# Side-chain substitutions in an antibody Fv directed at IscA

A protein surface that mixes charges, exposed strands and nonpolar patches poses a difficult chemical problem: a binder must replace the water around polar groups while also fitting the hydrocarbon between them. Such a site was examined here on IscA, an iron-binding protein of Fe-S cluster assembly, from Cytophagales. None of the binders was made or assayed, so all structures and binding effects are computed predictions.

Target sequence: MKLRFEDHSLRLRLSEEEVQQFAQAGRVAVTVPLGPTAADHLTYALERAENEEFRITHGAGAITVKVPATLAHHWTSTDQNGLTATLMMAQDQPLKILIEKDLDCRH

Starting Fv: VH: EVKLQQSGAELVKPGASVKLSCTASGFDEDLLYIHWVKQRPGQGLEWIGRIFPKLGDTKYDPKFQGKATITVDMYSNIAYLRLTSLTSEDTAVYYCGRLPNMGIRFLWGAGTTVTVSS VL: DIELTQSPSSVPVTLGESVSISCRSSTSLLDSDGDSLLYWFLQRPGQSPQLLIYYGSYRVSGVSDRFSGSGSGTDFTLRISRVEAGDFGVYYCLQSRKAPRTFGSGTKLEIK

Modelled complex:
């Protein structure tokens, strides 16, 4: 799963296998080591939420994007390419969230 | 600058149907639900249901099943609330809105008054 | 459905006093990340509701620091310090933990 931050946007791109894992298990995550100990890491994840709230959480070396189940089920079961949301963070700063299928555009 | 504009007041007879509108910009650009809320005169707020405009996906409070239908026209960016088999219990102000989510982009329309009178 | 019980149903308050309003949920509003999915609104006479607090305790940007939310899980409190004329109206809690979303019955803040 690819993570990209650009200014006020966060993008997650899932491979076909990761989309299937997300559809089945409701979660896909990547842990990246950032230092010499096991505690020095970043985890970034996409989760299906039990409620109807689109959210982002962070803490304990993890960033998690939570997608409402109805939207997640539709996205994973159709040819819809992406999910987008604009969340207003602290001080009314927007954060645009993009969740996309990593489609092979090379023929 | 998103705005929610609601249709004008309705005076209707018992047994009739009414269709209320809520106009907003940018339905298909964000993952935003449009909610409908009822408020009877001097009473509290009741959640009717919501639609996700991009998918047409709806969810209702069970007590509004069969009474209320929420639809959207993505071409015109208008959400609708249809109420059927009207009775005096349906006399209320009906709000459309973007209810709170993380990110707190909260908006309410000014409301549409429906009066059911014999 | 999740029931939200607000108390008191009304409270007369003198300008400059402080007041607390209660909202109790029939089931826990905690989500898997430890946030309580509860909101507080003020509806002033003749107006649409205004959001004050989200997730039990987070104040919306631009809302006065005289408003503070506390509580978690099932029991929530909205405190209003140094009540001003613009604070009168009906306060509602709303849960978004499960559909259908439900409002509390309201607490009317009245001038004494």
């Amino acid at each position: 799963m690819k993570l990209r931050f650009e200014d006020h946007s966060l993008r997650l791109r899932l491979s076909e296998e990761e989309v299937q894992q997300f559809a089945q298990a409701g979660r896909v995550a990547v842990t990246v080591p950032l230092g010499p100990t096991a505690a020095d890491h970043l985890t970034y994840a996409l989760e299906r939420a039990e409620n109807e709230e689109f959210r982002i959480t962070h803490g304990a070396g993890a960033i998690t994007v939570k997608v409402p189940a109805t939207l997640a089920h539709h996205w994973t079961s159709t040819d819809q390419n992406g999910l987008t949301a604009t969340l207003m963070m602290a001080q009314d700063q927007p954060l645009k969230i993009l969740i996309e299928k990593d489609l092979d555009c090379r023929h | 600058e998103v705005k929610l504009q609601q249709s004008g007041a309705e005076l209707v007879k018992p047994g009739a149907s009414v269709k209320l509108s809520c106009t907003a910009s940018g339905f298909d650009e964000d993952l935003l639900y449009i909610h409908w809320v009822k408020q009877r005169p001097g009473q509290g707020l009741e959640w009717i249901g919501r639609i996700f405009p991009k998918l047409g996906d709806t969810k209702y409070d069970p007590k509004f099943q069969g009474k209320a239908t929420i639809t959207v026209d993505m071409y015109s960016n208008i959400a609708y609330l249809r109420l059927t088999s009207l009775t005096s219990e349906d006399t209320a102000v009906y709000y459309c809105g973007r209810l709170p989510n993380m990110g707190i982009r909260f908006l309410w329309g000014a409301g549409t008054t429906v009066t059911v009178s014999s | 459905d999740i029931e939200l019980t607000q108390s008191p149903s009304s409270v007369p308050v003198t300008l400059g006093e402080s007041v607390s309003i209660s909202c109790r949920s029939s089931t826990s509003l905690l989500d898997s990340d430890g946030d309580s999915l509860l909101y507080w609104f003020l509806q002033r006479p003749g107006q649409s509701p205004q959001l004050l607090i989200y997730y039990g305790s987070y104040r919306v940007s631009g809302v006065s620091d005289r408003f503070s939310g506390s509580g978690s899980g099932t029991d929530f409190t909205l405190r209003i310090s140094r009540v001003e004329a613009g604070d009168f109206g009906v306060y509602y809690c709303l849960q978004s933990r499960k559909a259908p979303r439900t409002f509390g019955s309201g607490t009317k803040l009245e001038i004494k």

Residues are numbered sequentially along each chain, not by an antibody convention. Binder residues are labelled heavy-chain or light-chain. Each design was built on and compared with the reference, the best design up to that point.

## Heavy-chain D30T

Heavy-chain Asp30, in CDR-H1, packed against and hydrogen-bonded to target Thr86. The binder bearing D30T was predicted to engage the target more tightly than the starting Fv, and became the reference.

Threonine kept the packing without the hydrogen bond. Heavy-chain Ile104 gained contact with target Met88, while heavy-chain Gly103 lost its backbone bond to that residue. A neutral side chain may have been cheaper to desolvate here than a carboxylate.

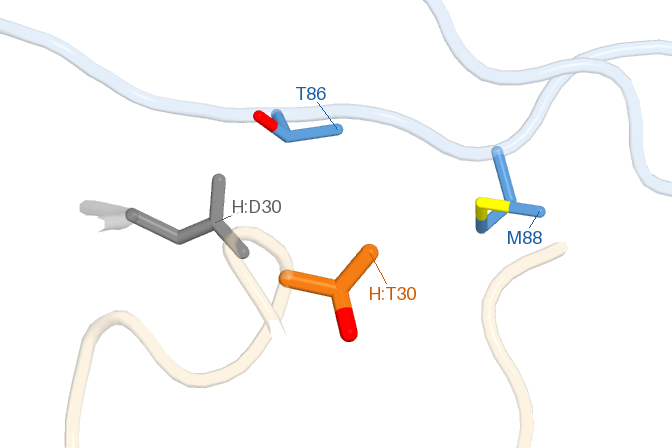
Heavy-chain D30T beside target Thr86 and Met88, with the old side chain gray, the new one orange and target residues blue. In every panel, a dashed line is a polar contact in that particular model; only those that persist from model to model count as bonds in the text.

## Heavy-chain I104A

Heavy-chain Ile104, in CDR-H3, rested on target Leu87 and Met88. After I104A, the binder was predicted to bind more loosely, and the reference was kept.

Alanine only grazed Met88, and heavy-chain Asn101 lost its packing on target Glu53. In this setting, the larger side chain probably supplied useful nonpolar contact.

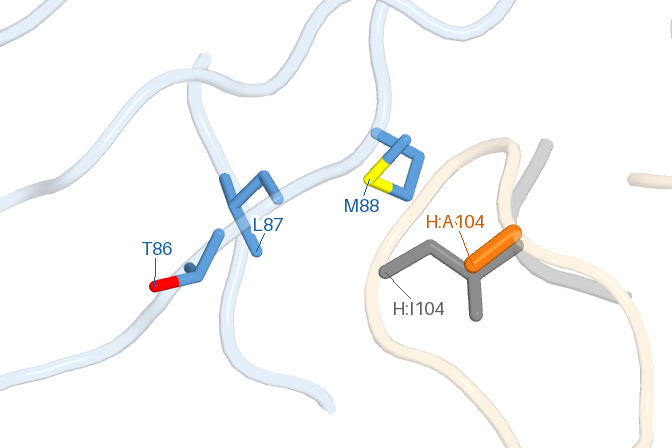
Heavy-chain I104A with target Thr86, Leu87 and Met88.

## Heavy-chain D28E

Heavy-chain Asp28, in CDR-H1, had no persistent target contact. The D28E variant's modelled grip was looser than before, so it was set aside.

Glutamate made no lasting contact either, leaving the loss unexplained.

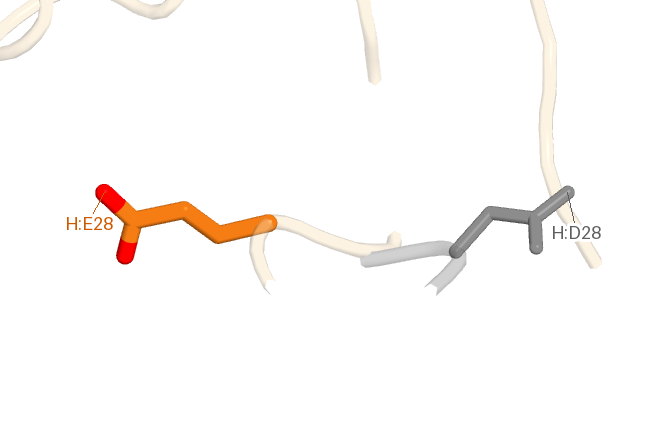
Heavy-chain D28E, with no target residue near enough to draw.

## Heavy-chain L31F + Y33F + M102P + light-chain L37F

In the reference, heavy-chain Leu31 had no stable contact, Tyr33 brushed target Glu52 and Pro68, and Met102 lay against target Arg55. Light-chain Leu37 packed on target Asn51. Under these substitutions, the interface was computed to become stronger, and all four were carried forward.

Heavy-chain Phe33 settled onto Glu52 and Pro68, Phe31 found no regular partner, and Pro102 skimmed target Glu53 to Arg55 and Leu87. Light-chain Phe37 covered Asn51, Glu53 and Arg55, and the backbone bond from heavy-chain Gly103 to target Met88 returned. Broader aromatic packing and a stiffer CDR-H3 may have helped, but this design could not apportion the credit.

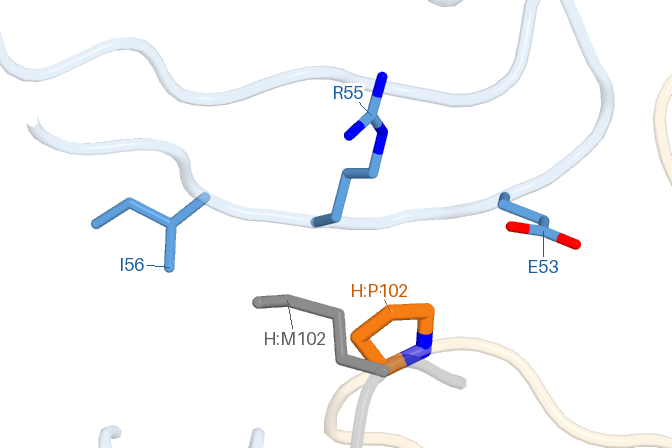
Heavy-chain M102P with target Glu53, Arg55 and Ile56.

## Light-chain D35M

Light-chain Asp35, in CDR-L1, formed a salt bridge with target Arg55. The binder bearing D35M was predicted to engage the target less tightly than the reference, and was discarded.

Methionine scarcely reached Arg55, light-chain Tyr55 stopped packing on it, and heavy-chain Asn101 lost a bond to the backbone of target Phe54. The arginine apparently favored a countercharge over a nonpolar neighbor.

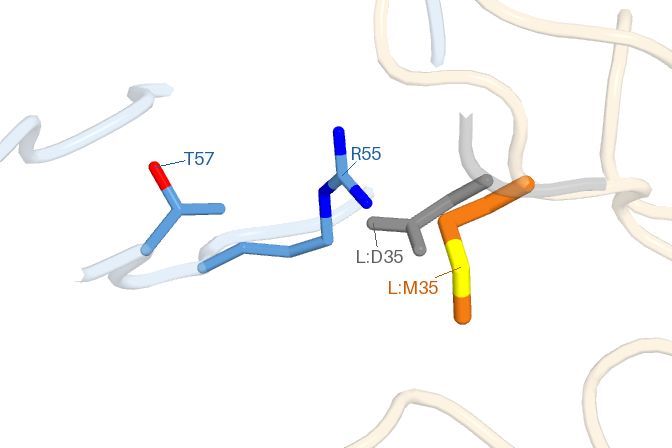
Light-chain D35M with target Arg55 and Thr57.

## Heavy-chain F31M

Heavy-chain Phe31 had no consistent partner on the target. After F31M, the binder was expected to bind about as before, and phenylalanine was retained.

Methionine was equally detached, suggesting that the ring mattered little in this pose.

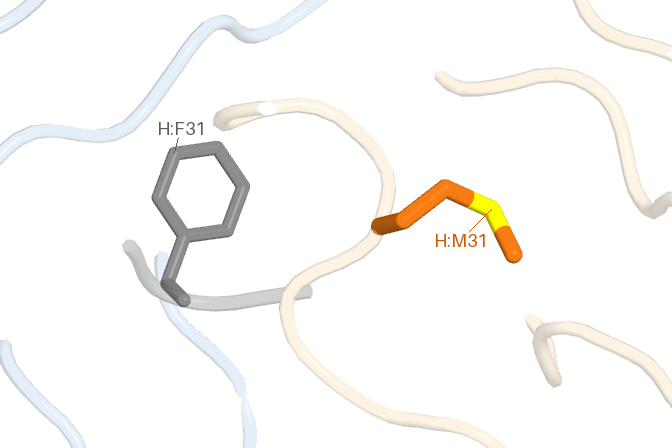
Heavy-chain F31M, with no target residue in drawing range.

## Heavy-chain E29Y + F52G + D57Y + G103R

Heavy-chain Glu29 lightly touched target Thr84 to Thr86, Phe52 packed on target Leu71, and Asp57 on target Thr70. Heavy-chain Gly103 shared a backbone hydrogen bond with target Met88. The variant's predicted grip was far looser than before, and the reference stood.

No reliable pose emerged, so new contacts could not be assigned. Removing an aromatic ring or crowding the strand with arginine could have been responsible, but neither was isolated.

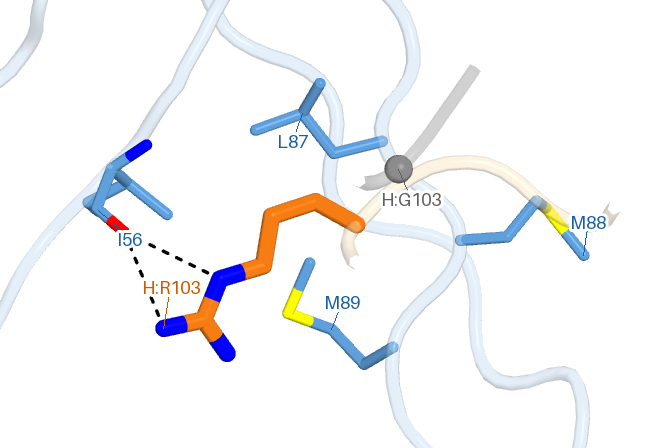
Heavy-chain G103R with target Ile56, Leu87, Met88 and Met89.

## Heavy-chain E29M

Heavy-chain Glu29 lay at the margin of target Thr84, Ala85 and Thr86. Under E29M, the modelled interface became stronger, making this the reference.

Methionine held no steady contact, but the pose shifted. Heavy-chain Phe31 gained a backbone-to-backbone bond with target Thr86, and heavy-chain Phe33 and Phe52 reached target Phe54. Heavy-chain Leu55 and Asp57 left target His74 and Thr70, respectively. Removing the charge may have let CDR-H1 settle against the strand.

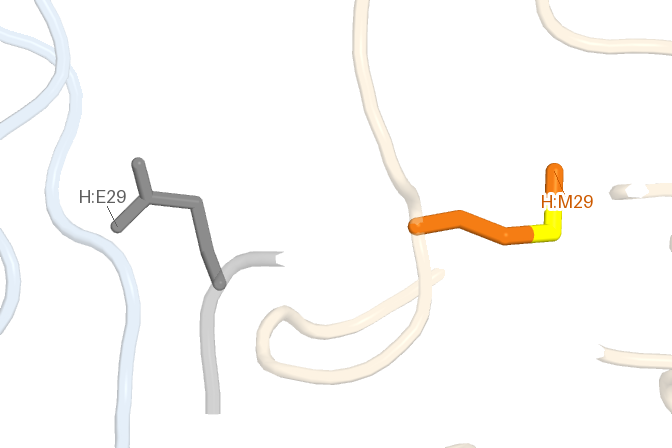
Heavy-chain E29M, with no target residue close enough to show.

## Heavy-chain M29D

Heavy-chain Met29 had no sustained target contact. The binder bearing M29D was computed to engage the target less tightly than the reference, so methionine stayed.

Aspartate packed on target Thr84 and Ala85, but the pose shifted again, losing the Thr86 backbone bond and both aromatic contacts with target Phe54. Glutamate and aspartate alike therefore seemed to disfavor that arrangement.

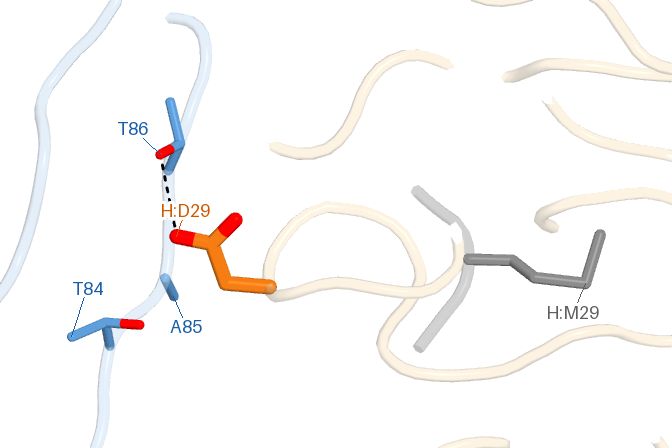
Heavy-chain M29D with target Thr84, Ala85 and Thr86.

## Heavy-chain P102T

Heavy-chain Pro102 just touched target Glu53 and Phe54. After P102T, the binder was predicted to bind much more loosely, and proline was kept.

Threonine instead grazed target Leu87 and Met89. Heavy-chain Pro100 lost its packing on target Met88, and heavy-chain Asn101 its bond to that residue's backbone. Proline probably served by constraining the loop and positioning its neighbors.

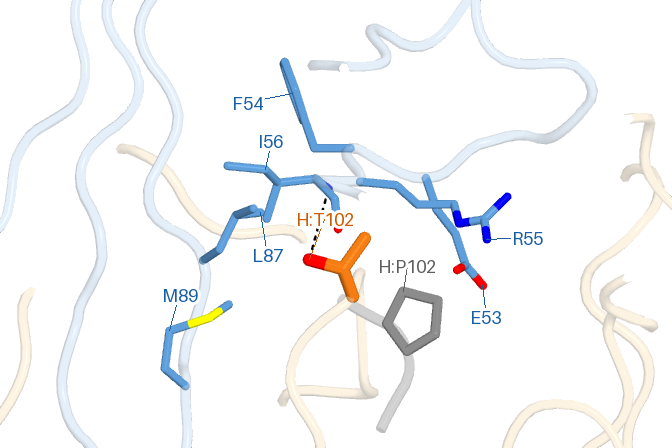
Heavy-chain P102T with target Glu53, Phe54, Leu87 and Met89.

## Light-chain S32G

Light-chain Ser32, in CDR-L1, hydrogen-bonded to target Glu50 through both backbone and side chain. The S32G variant's expected grip was far looser than before, and it was not adopted.

Only the backbone bond survived. Losing the hydroxyl's bond, perhaps with added loop flexibility, was the likely cost.

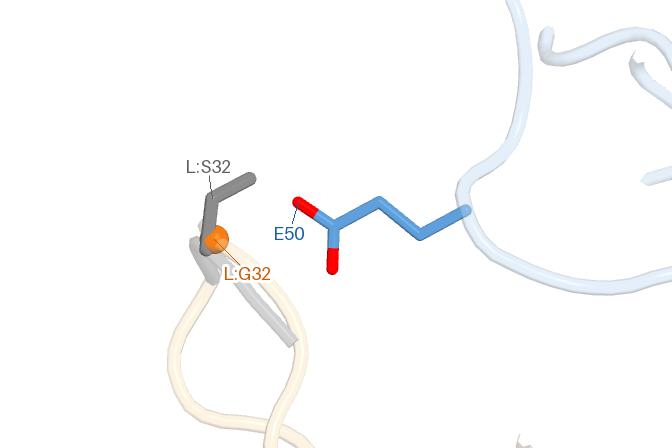
Light-chain S32G with target Glu50.

## Light-chain F37L

Light-chain Phe37 packed against target Glu50 and Asn51. Under F37L, a return to the starting residue, the predicted interface became much weaker, and the reference was unchanged.

Leucine touched only Asn51, and light-chain Ser32 and Arg97 each lost a hydrogen bond to Glu50. The ring may have supported this polar network in a way that leucine could not.

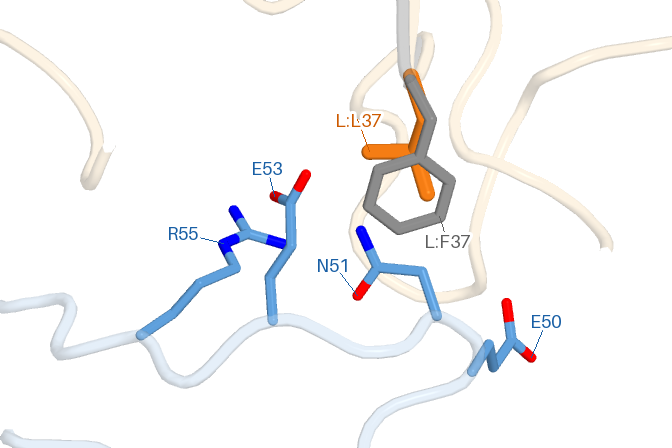
Light-chain F37L with target Glu50, Asn51, Glu53 and Arg55.

## Heavy-chain I104A

Heavy-chain Ile104 by now packed on target Met88 and Met89. The binder bearing I104A was predicted to engage the target more tightly than the reference, which it replaced.

Alanine again barely reached Met88, so the contacts did not explain the gain. The same substitution had been unfavorable earlier; the intervening proline and change of pose may have altered the room available for isoleucine.

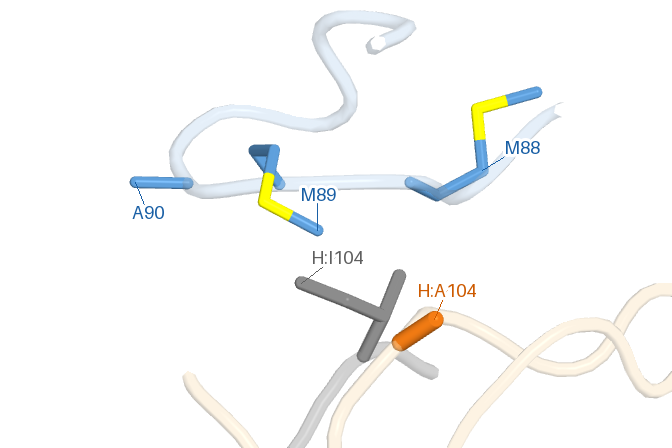
Heavy-chain I104A with target Met88, Met89 and Ala90.

## Light-chain F37N

Light-chain Phe37 still lay against target Glu50 and Asn51. After F37N, the binder was expected to bind about as before, and phenylalanine remained in the reference.

Asparagine hydrogen-bonded to Asn51, as did light-chain Tyr55, while light-chain Ser96 lost its backbone bond there. Polar bonding apparently compensated for the ring, an option that leucine lacked.

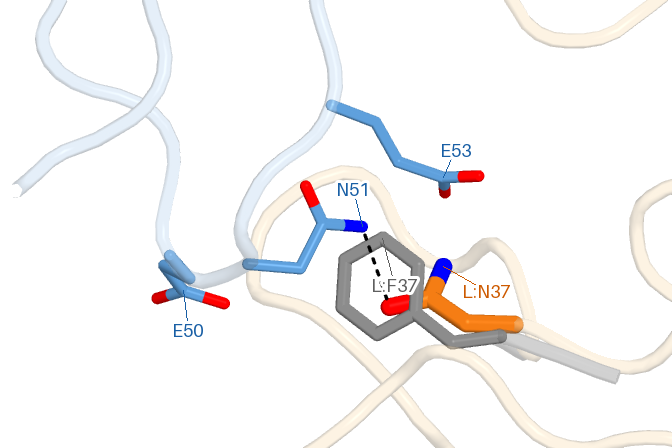
Light-chain F37N with target Glu50, Asn51 and Glu53.

## Heavy-chain L32V + F52L + light-chain D33S + S96D

Heavy-chain Leu32 brushed target Thr86 and Met88, and heavy-chain Phe52 packed on target Phe54, Leu71 and Ala85. Light-chain Asp33 formed a salt bridge with target Lys66 but lay near target Glu47, while light-chain Ser96 bonded to target Asn51 and Glu53. The variant's computed grip was far looser than before, and it was rejected.

The pose shifted, sacrificing the Thr86 backbone bond. Heavy-chain Val32 made no steady contact, and Leu52 lay on target Thr70 and Leu71. Light-chain Ser33 hydrogen-bonded to Lys66, and Asp96 bonded to Asn51 but sat close to the like-charged Glu53. Repulsion and lost aromatic packing were plausible causes, though inseparable here.

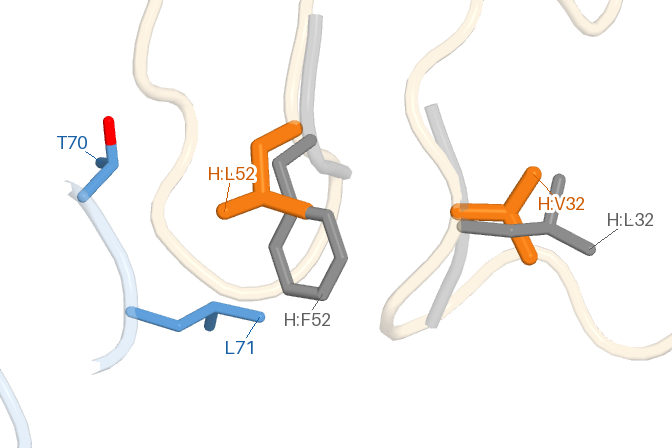
Heavy-chain F52L + L32V with target Thr70 and Leu71.

## The resulting design and the requirements of the site

The best design combined heavy-chain E29M + D30T + L31F + Y33F + M102P + I104A with light-chain L37F. It was predicted to bind far more tightly than the starting Fv, with a confidently modelled interface.

Final Fv: VH: EVKLQQSGAELVKPGASVKLSCTASGFDMTFLFIHWVKQRPGQGLEWIGRIFPKLGDTKYDPKFQGKATITVDMYSNIAYLRLTSLTSEDTAVYYCGRLPNPGARFLWGAGTTVTVSS VL: DIELTQSPSSVPVTLGESVSISCRSSTSLLDSDGDSFLYWFLQRPGQSPQLLIYYGSYRVSGVSDRFSGSGSGTDFTLRISRVEAGDFGVYYCLQSRKAPRTFGSGTKLEIK

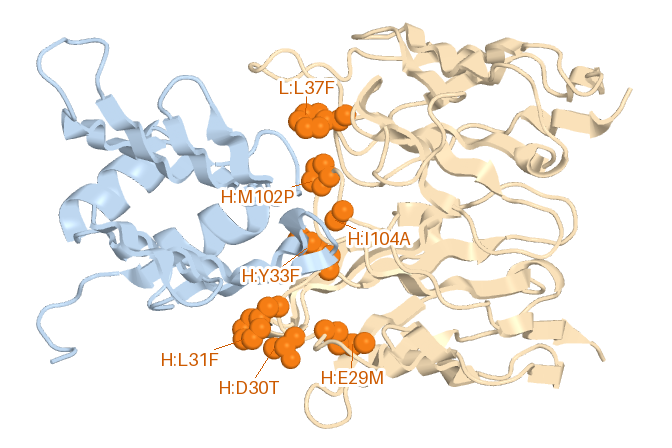
The final complex, with the target pale blue, the binder pale orange and side chains differing from the start shown as orange spheres.

Around the target's charged loop, the predictions favored complementary polar groups: a hydroxyl at light-chain 32 for Glu50, an acid at light-chain 35 for Arg55, and either phenylalanine or asparagine at light-chain 37 for Asn51. Further salt bridges, not probed individually, joined light-chain Asp31, Asp33, Arg97 and Arg101 to target Arg55, Lys66, Glu50 and Glu53, respectively, and heavy-chain Arg50 and Arg98 to target Glu52 and Asp92.

Elsewhere, the preferred models placed aromatic rings at heavy-chain 33 and 52 against target Phe54, with hydrogen bonds to the target backbone at Thr86 and Met88. They favored uncharged residues at heavy-chain 29 and 30, proline at 102 and, only in the later background, alanine at 104. They argued against acids at heavy-chain 29, glutamate at 28 and threonine at 102, and against glycine at light-chain 32, methionine at 35 and leucine at 37.